Mutating a helical minibinder against a DUF6573 family protein

The surface covered by the binder lies on a DUF6573 family protein from Actinomycetes. It takes in the target's helical N-terminal stretch, a helix from later in the chain and the neighbouring strand and loops, and it mixes hydrophobic side chains with charged ones. The binder has 72 residues in three helices. All structures and binding effects here are computed, and however plausible they seem, none has been measured.

Target sequence: MSDTDDLLARIEDDLSVSADAMRSVPLDEAPEEPAAEADPFGPLIHAYTRADAIRDGALVQVEEGIAGEAGFRVPVALTQAAWLDCVAWSDEDNRQTYQDQSGRLWDVLFMSRVAAARQAGANRVSVELYRVPKDGRSQAPKLARLVCVIGPGDNGEPVVTIMQPDED

Starting binder: SKSYYERMKEKAKKEVEKLIDEVIELLKEISPKLQKMAIEFKKEFEKSKGAYSFILEQKLLLERIKKGLEEQ

Predicted complex (target, then binder):
């Protein structure tokens, strides 16, 4: 096998992988077993639920329309910290630079879907993206790191949570 | 209207389109199979509503491919 043949094989793989990512292949596989842990309280204590977290604003649920367009077939939420860093953009923030909050959300969803597809089967997936930081002065995007976690919802259904790396 | 971010995204998209065309041309005499794949890649890229971060990944990928092909 020549060095030229190795190069061409690599190019073939690179083009194929990138084309597949562009097709927005749906993420419809959940890990069979999320990380198991002991329940220290037993069955009768009311646990703080995902629904509670969404009601309280600790998780921000993504509307099904935009999540579906990005390729998610399960519920998606961001932690408050991930939302505030990568998505939230108020009229006041437009004094820094003009941004569209829905466009910021789209970037998070798109890159999370791509990362999950590249690490199929993993229940904890590293995500990198560029967003304009909320720092009062930046106009250009800078690198941010997130984690996409696939696990059980309140009823055992697969759900996706997008968070900052140090939150789990 | 258009933010600085959206202008950067559009600029990056045009740079990728140019790089795709250059790679397609370089592959003409090297690998007709890969040239056909690059043409299909171009079609998928033009249809994609890709995030800015993804567009930048494609730019870096295509720059690497172009450099490799030019060294043949």
């Amino acid at each position: 096998m020549s060095d030229t043949d190795d190069l061409l094989a690599r190019i073939e793989d690179d083009l194929s992988v990138s084309a597949d990512a562009m097709r927005s292949v749906p993420l419809d596989e959940a890990p069979e077993e999320p990380a198991a842990e002991a329940d220290p309280f037993g069955p009768l204590i009311h646990a703080y639920t995902r629904a509670d977290a969404i009601r309280d604003g600790a998780l921000v649920q993504v509307e099904e329309g935009i999540a579906g367009e990005a390729g998610f077939r399960v519920p998606v939420a961001l932690t408050q910290a991930a939302w505030l860093d990568c998505v939230a953009w108020s009229d006041e923030d437009n004094r820094q630079t003009y941004q569209d909050q829905s466009g910021r959300l789209w970037d998070v969803l798109f890159m999370s879907r791509v990362a999950a597809a590249r690490q199929a089967g993993a229940n904890r997936v590293s995500v990198e993206l560029y967003r304009v930081p909320k720092d009062g002065r930046s106009q250009a995007p800078k690198l941010a790191r997130l984690v996409c976690v696939i696990g059980p919802g309140d009823n055992g259904e697969p759900v996706v949570t997008i968070m900052q790396p140090d939150e789990d | 209207s258009k933010s600085y971010y959206e202008r950067m995204k559009e600029k990056a998209k045009k740079e990728v389109e140019k790089l795709i065309d250059e790679v397609i041309e370089l592959l003409k005499e090297i690998s007709p199979k890969l040239q056909k794949m690059a043409i299909e890649f171009k079609k998928e890229f033009e249809k994609s509503k890709g995030a800015y971060s993804f567009i930048l990944e494609q730019k870096l990928l295509l720059e690497r491919i172009k450099k490799g092909l030019e060294e043949q």

Each step mutates the parent sequence, meaning the best binder so far, and its mutations are carried forward only if predicted binding improves.

Step 1 combines I30->V and F54->W. Binder I30, in helix 1, rests on target L8, while F54, in helix 3, sits among target A21, M22, F110 and V114. Predicted binding is essentially unchanged, so the parent sequence stays. Valine still reaches L8, and tryptophan adds target S18, M111 and R118, while binder M8 loses target P141. The site appears to have room for a larger ring, though the pair brings no net benefit.

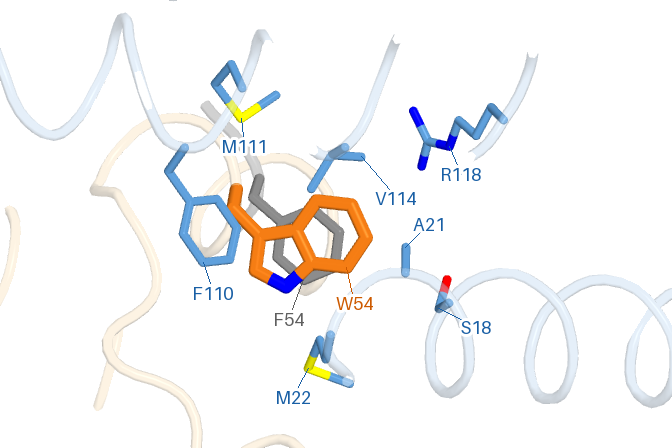
F54->W among target A21, M22, F110 and V114, with the old side chain gray, the new one orange and target residues blue. Here and below, any dashes link polar atoms that lie close in one sampled model; the text goes by what most predictions agree on, which may be fewer bonds.

Step 2 makes two loop mutations, S31->L and A51->K. S31 has no steady partner on the target, whereas A51 lies against target D107, F110 and M111. Predicted binding is greatly reduced, and the binder can no longer be placed reliably. A long, charged lysine may fit poorly against F110 and M111, but its effect cannot be separated from the leucine's.

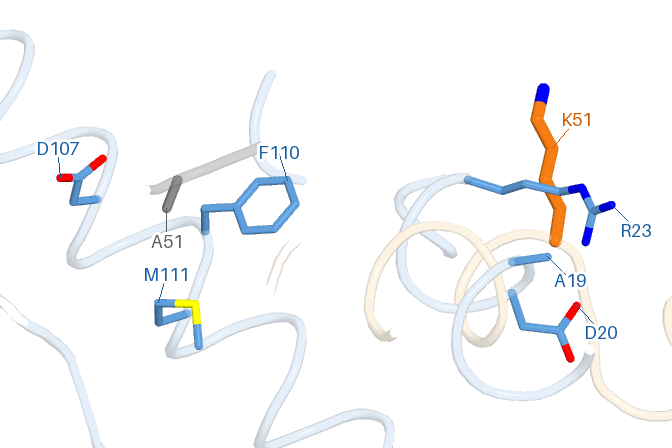
A51->K, overlaid on the parent pose, near target D107, F110 and M111.

Step 3, F45->E, replaces a helix 2 ring that touches target M22. The mutation is predicted to destabilize the complex severely. No dependable pose emerges, plausibly because a carboxylate is costly to bury against methionine.

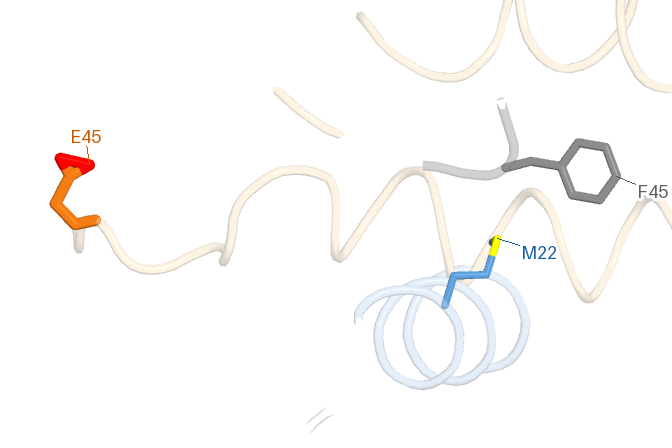
F45->E, overlaid on the parent pose, beside target M22.

Step 4 is Y5->F in helix 1, where tyrosine contacts target Q99 and P141 and hydrogen-bonds to target D107. Predicted binding is improved, and F5 enters the parent sequence. The ring now lies against target Q99, G103 and R104, and binder R64 no longer sits near the like charge of target R10. The lost hydrogen bond may be worth little, since a hydroxyl must give up water to form it.

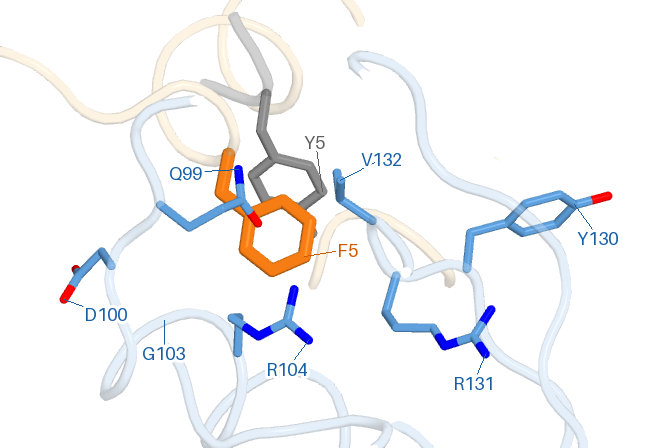
Y5->F with target Q99, G103 and R104.

Step 5 pairs E44->L with A51->P. In helix 2, E44 leans on target M22 and R23 and forms a salt bridge with the latter; A51 touches target D107, F110 and M111. Predicted binding is sharply reduced. The binder shifts, leaving L44 on target A19 and M22, and P51 on target F110 alone. The bridge to R23 is gone, as is the one between binder K33 and target E12. Losing these charge pairs may explain the result, though neither mutation is isolated here.

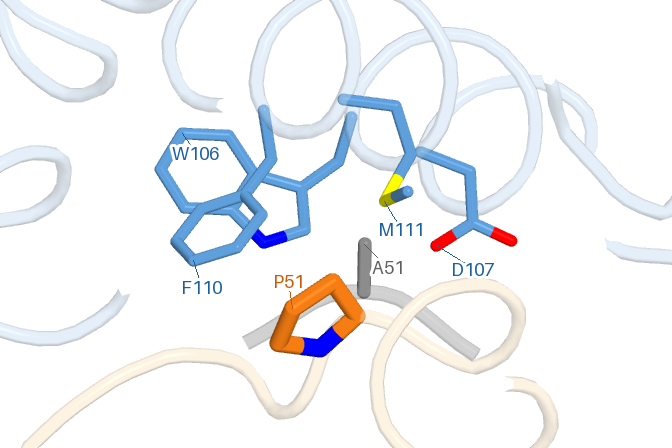
A51->P with target W106, D107, F110 and M111.

Step 6 introduces A38->L and F41->D in helix 2. A38 only grazes target L15, while F41 covers target L15, S18 and M22. The pair is predicted to destabilize the complex greatly, and the binder's placement becomes uncertain. Aspartate probably suits this largely hydrophobic patch poorly, and leucine may add crowding.

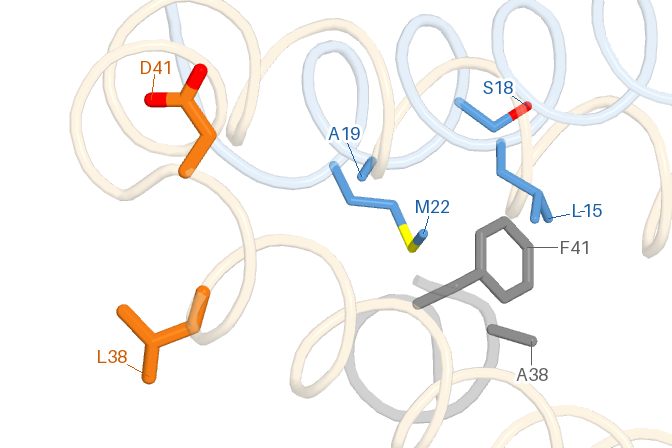
F41->D and A38->L, overlaid on the parent pose, near target L15, S18, A19 and M22.

Step 7, F41->Y, adds a hydroxyl to that same ring over target L15, S18 and M22. Predicted binding is reduced. In a shifted pose, tyrosine meets target I11 and L15, and binder K33 loses its bridge to target E12. The original niche seems not to accommodate a polar tip.

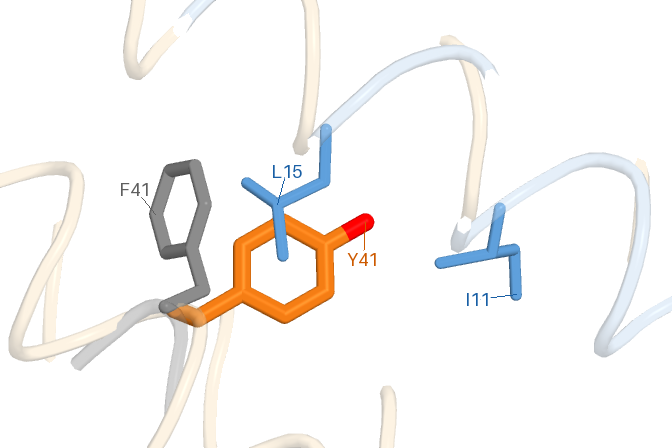
F41->Y near target I11 and L15, with the parent binder overlaid on the new pose.

Step 8 makes E44->L alone, replacing the glutamate that contacts target M22 and R23. This is predicted to destabilize the complex, though less than the pair in step 5. The binder moves, leucine lands on target L15, and the bridges to target R23 and E12 are lost. The glutamate's charge likely helps hold helix 2 in register.

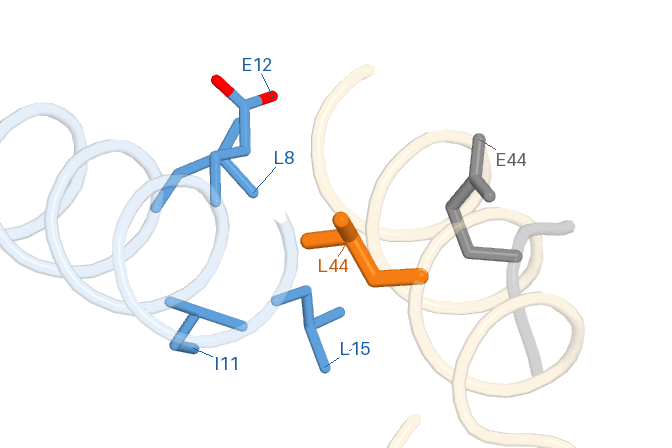
E44->L near target L8, I11, E12 and L15, with the parent binder overlaid on the new pose.

Step 9 joins I30->M to E57->F. I30 touches target L8, and E57, in helix 3, forms a salt bridge with target R118. Predicted binding is reduced by a wide margin, with no trustworthy pose. Phenylalanine cannot replace the charge pair, which is a plausible cause, but the methionine may also contribute.

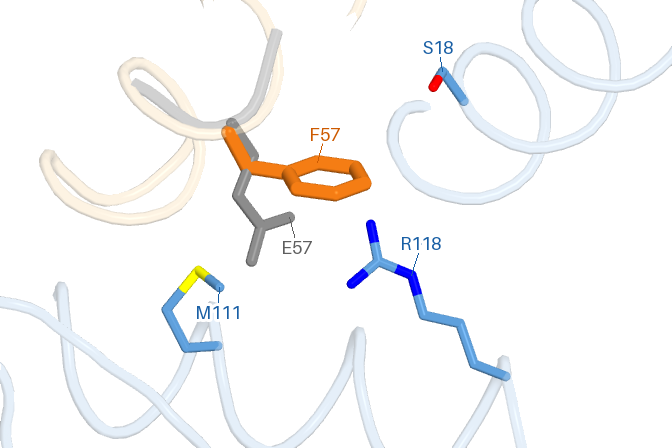
E57->F, overlaid on the parent pose, near target S18, M111 and R118.

Step 10 is K33->M, at the helix 2 lysine that pairs with target E12. Predicted binding is greatly reduced, and the binder finds no well-defined position. Methionine has a similar shape but no charge, which suggests that the charge is what matters here.

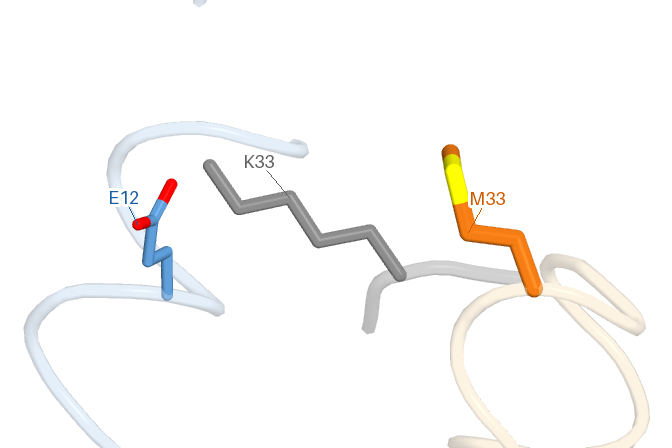
K33->M, overlaid on the parent pose, beside target E12.

Step 11, L34->I, changes the next residue, which nestles against target L8, I11 and E12. The swap is predicted to destabilize the complex strongly. There is no reliable pose whose contacts could explain so large an effect. Isoleucine branches closer to the backbone and may strain the local helix packing.

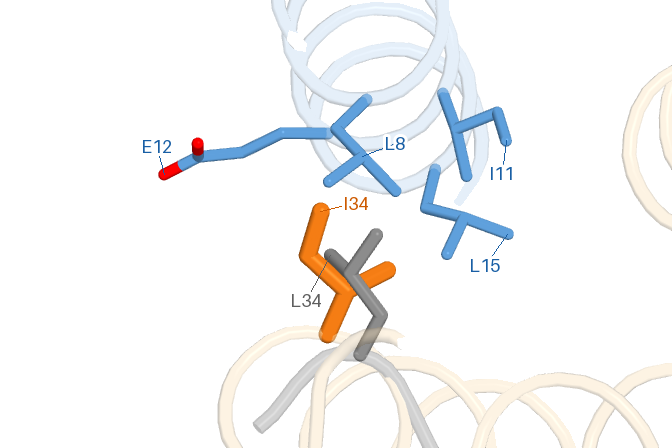
L34->I with target L8, I11, E12 and L15.

Step 12 makes A38->M, at the edge of target L15, and F41->M, over target L15, S18 and M22. Predicted binding is much reduced. M38 still only brushes L15, while M41 touches target S18 and A19. The pose shifts, bringing binder helix 1 against target Y98 and taking binder L34 off target L8. A flexible chain may be a poor substitute for the flat ring, although added bulk at position 38 could also be responsible.

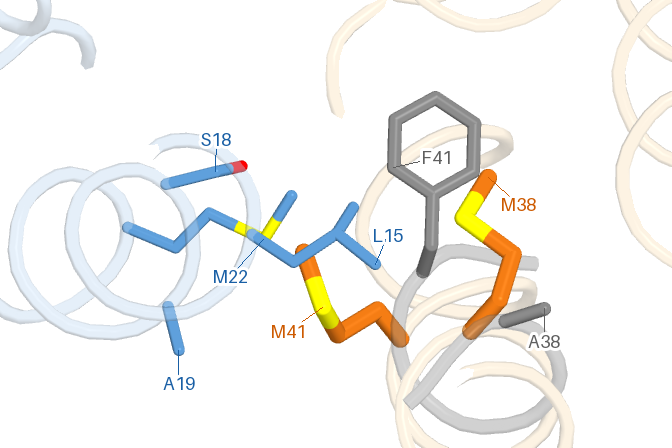
F41->M and A38->M near target L15, S18, A19 and M22, with the parent binder overlaid on the new pose.

Step 13 combines A12->V with A51->P. Binder A12, in helix 1, makes no lasting target contact, and A51 sits on target D107, F110 and M111. Predicted binding is greatly improved, and both mutations join the parent sequence. Proline keeps alanine's partners, and valine gains none. Binder F5 trades target Q99 for V132, and binder Y52 loses a backbone hydrogen bond to target D107. These contacts do not readily explain the gain. Proline may stiffen the loop, or valine may fill out the binder's own core. The contrast with step 5 suggests that proline's effect depends on the mutation accompanying it.

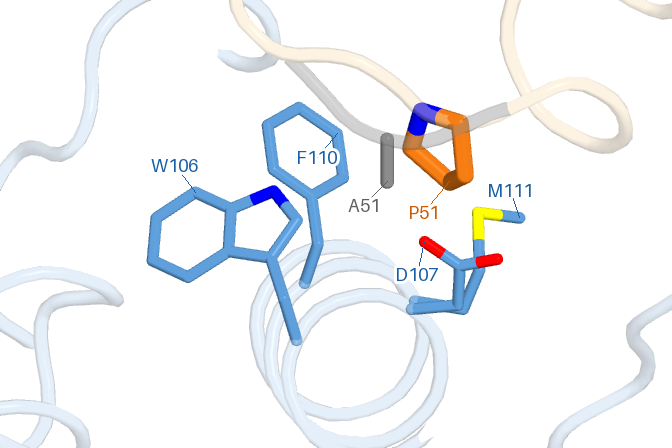
A51->P beside target W106, D107, F110 and M111.

Step 14 is F54->A, at a ring that now contacts target A21, M22 and F110. Predicted binding is reduced. Alanine reaches only F110, and binder Q58 loses its hydrogen bond to target S18. A large side chain probably serves to span the two target helices.

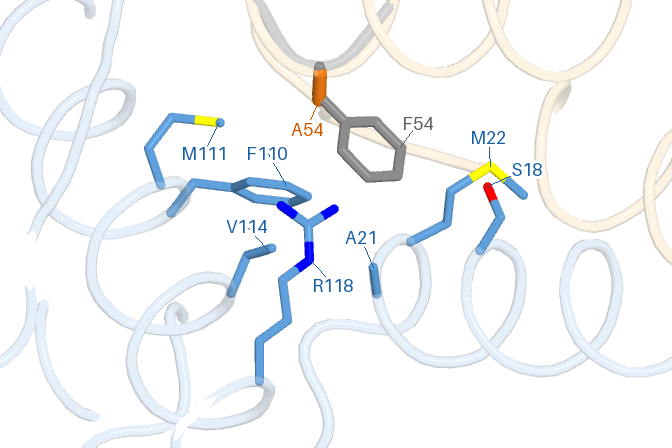
F54->A among target S18, A21, M22, F110 and V114.

Step 15, R64->K, alters a helix 3 arginine that pairs with target D14 and, in the current parent sequence, also lies near target R10. Predicted binding is about the same, and arginine is retained. Lysine has no steady target contact, so the lost attraction and the relieved repulsion may cancel.

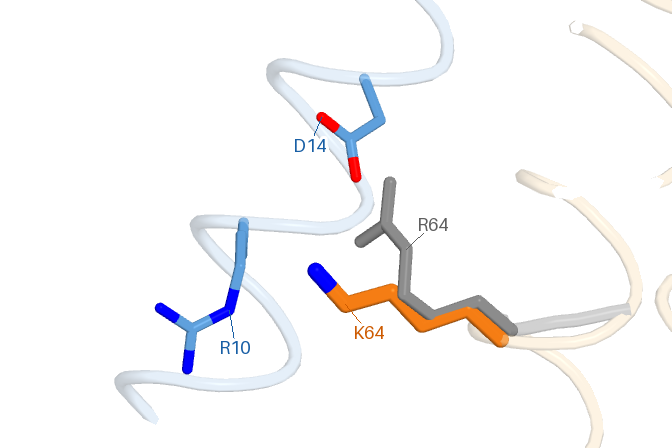
R64->K with target R10 and D14.

Step 16 applies F5->Y and L34->A. F5 rests on target V132 and P141, and L34 on target L8, I11 and E12. Together they leave predicted binding roughly unchanged, and neither is kept. Tyrosine touches P141 and regains the hydrogen bond to target D107. Alanine skims target E12 and L15, while binder S31 and K33 settle against target L8 and E12. These neighbours may compensate, making a smaller residue at position 34 easier to accept than isoleucine's different branching.

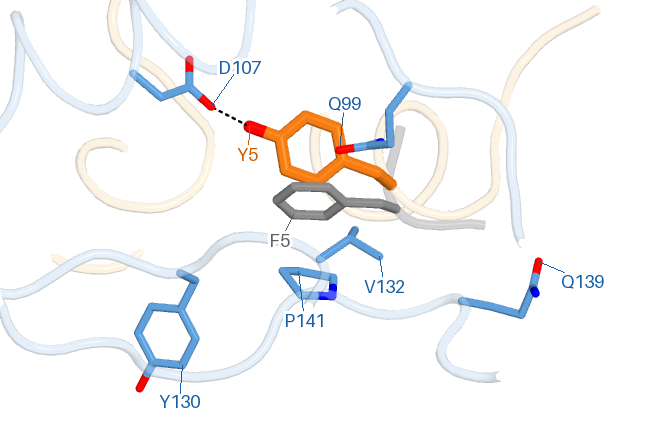
F5->Y with target D107, V132 and P141.

Step 17 is G50->M, at a loop glycine in faint contact with target F110. The mutation is predicted to stabilize the complex and is kept. Methionine lies against target M22 and F110, and binder S48 gains a hydrogen bond to the M22 backbone, although binder K49 loses its salt bridge to target E69. The new side chain likely extends the hydrophobic cover across the two target helices.

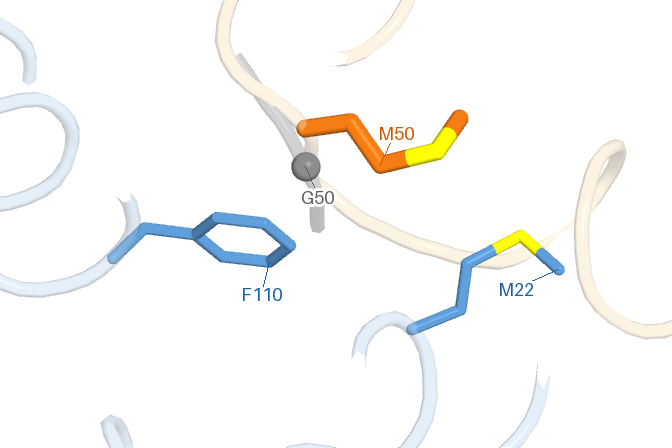
G50->M with target M22 and F110.

The best design carries Y5->F, A12->V, G50->M and A51->P. Its predicted binding is greatly improved over the start, and its interface is modelled with confidence.

Final binder: SKSYFERMKEKVKKEVEKLIDEVIELLKEISPKLQKMAIEFKKEFEKSKMPYSFILEQKLLLERIKKGLEEQ

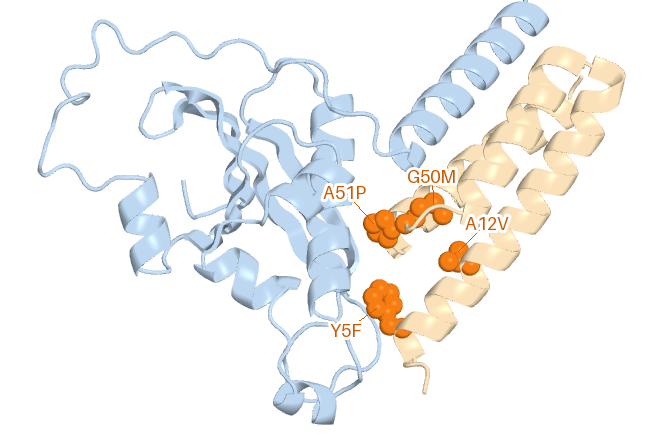
The final complex, with the target pale blue, the binder pale orange and the side chains that differ from the start as orange spheres.

Against this target, the predictions favor hydrophobic cover over L15, M22 and F110. On the binder, that means phenylalanine at 41 and 45, a large aromatic at 54 and methionine at 50. They also favor proline at 51 together with valine at 12, and phenylalanine at 5, although tyrosine there is tolerated alongside alanine at 34. Around this patch they favor charge pairs: binder K33 with target E12, binder E44 with target R23 and, less directly tested, binder E57 with target R118. Binder position 64 accepts either arginine or lysine.

The predictions argue against an acid at binder position 45, a hydroxyl on the ring at 41, isoleucine at 34 and hydrophobic replacements for K33 or E44. Lysine at 51, phenylalanine at 57 and aspartate or methionine at 41 also look unfavorable, though each appears only alongside a second mutation.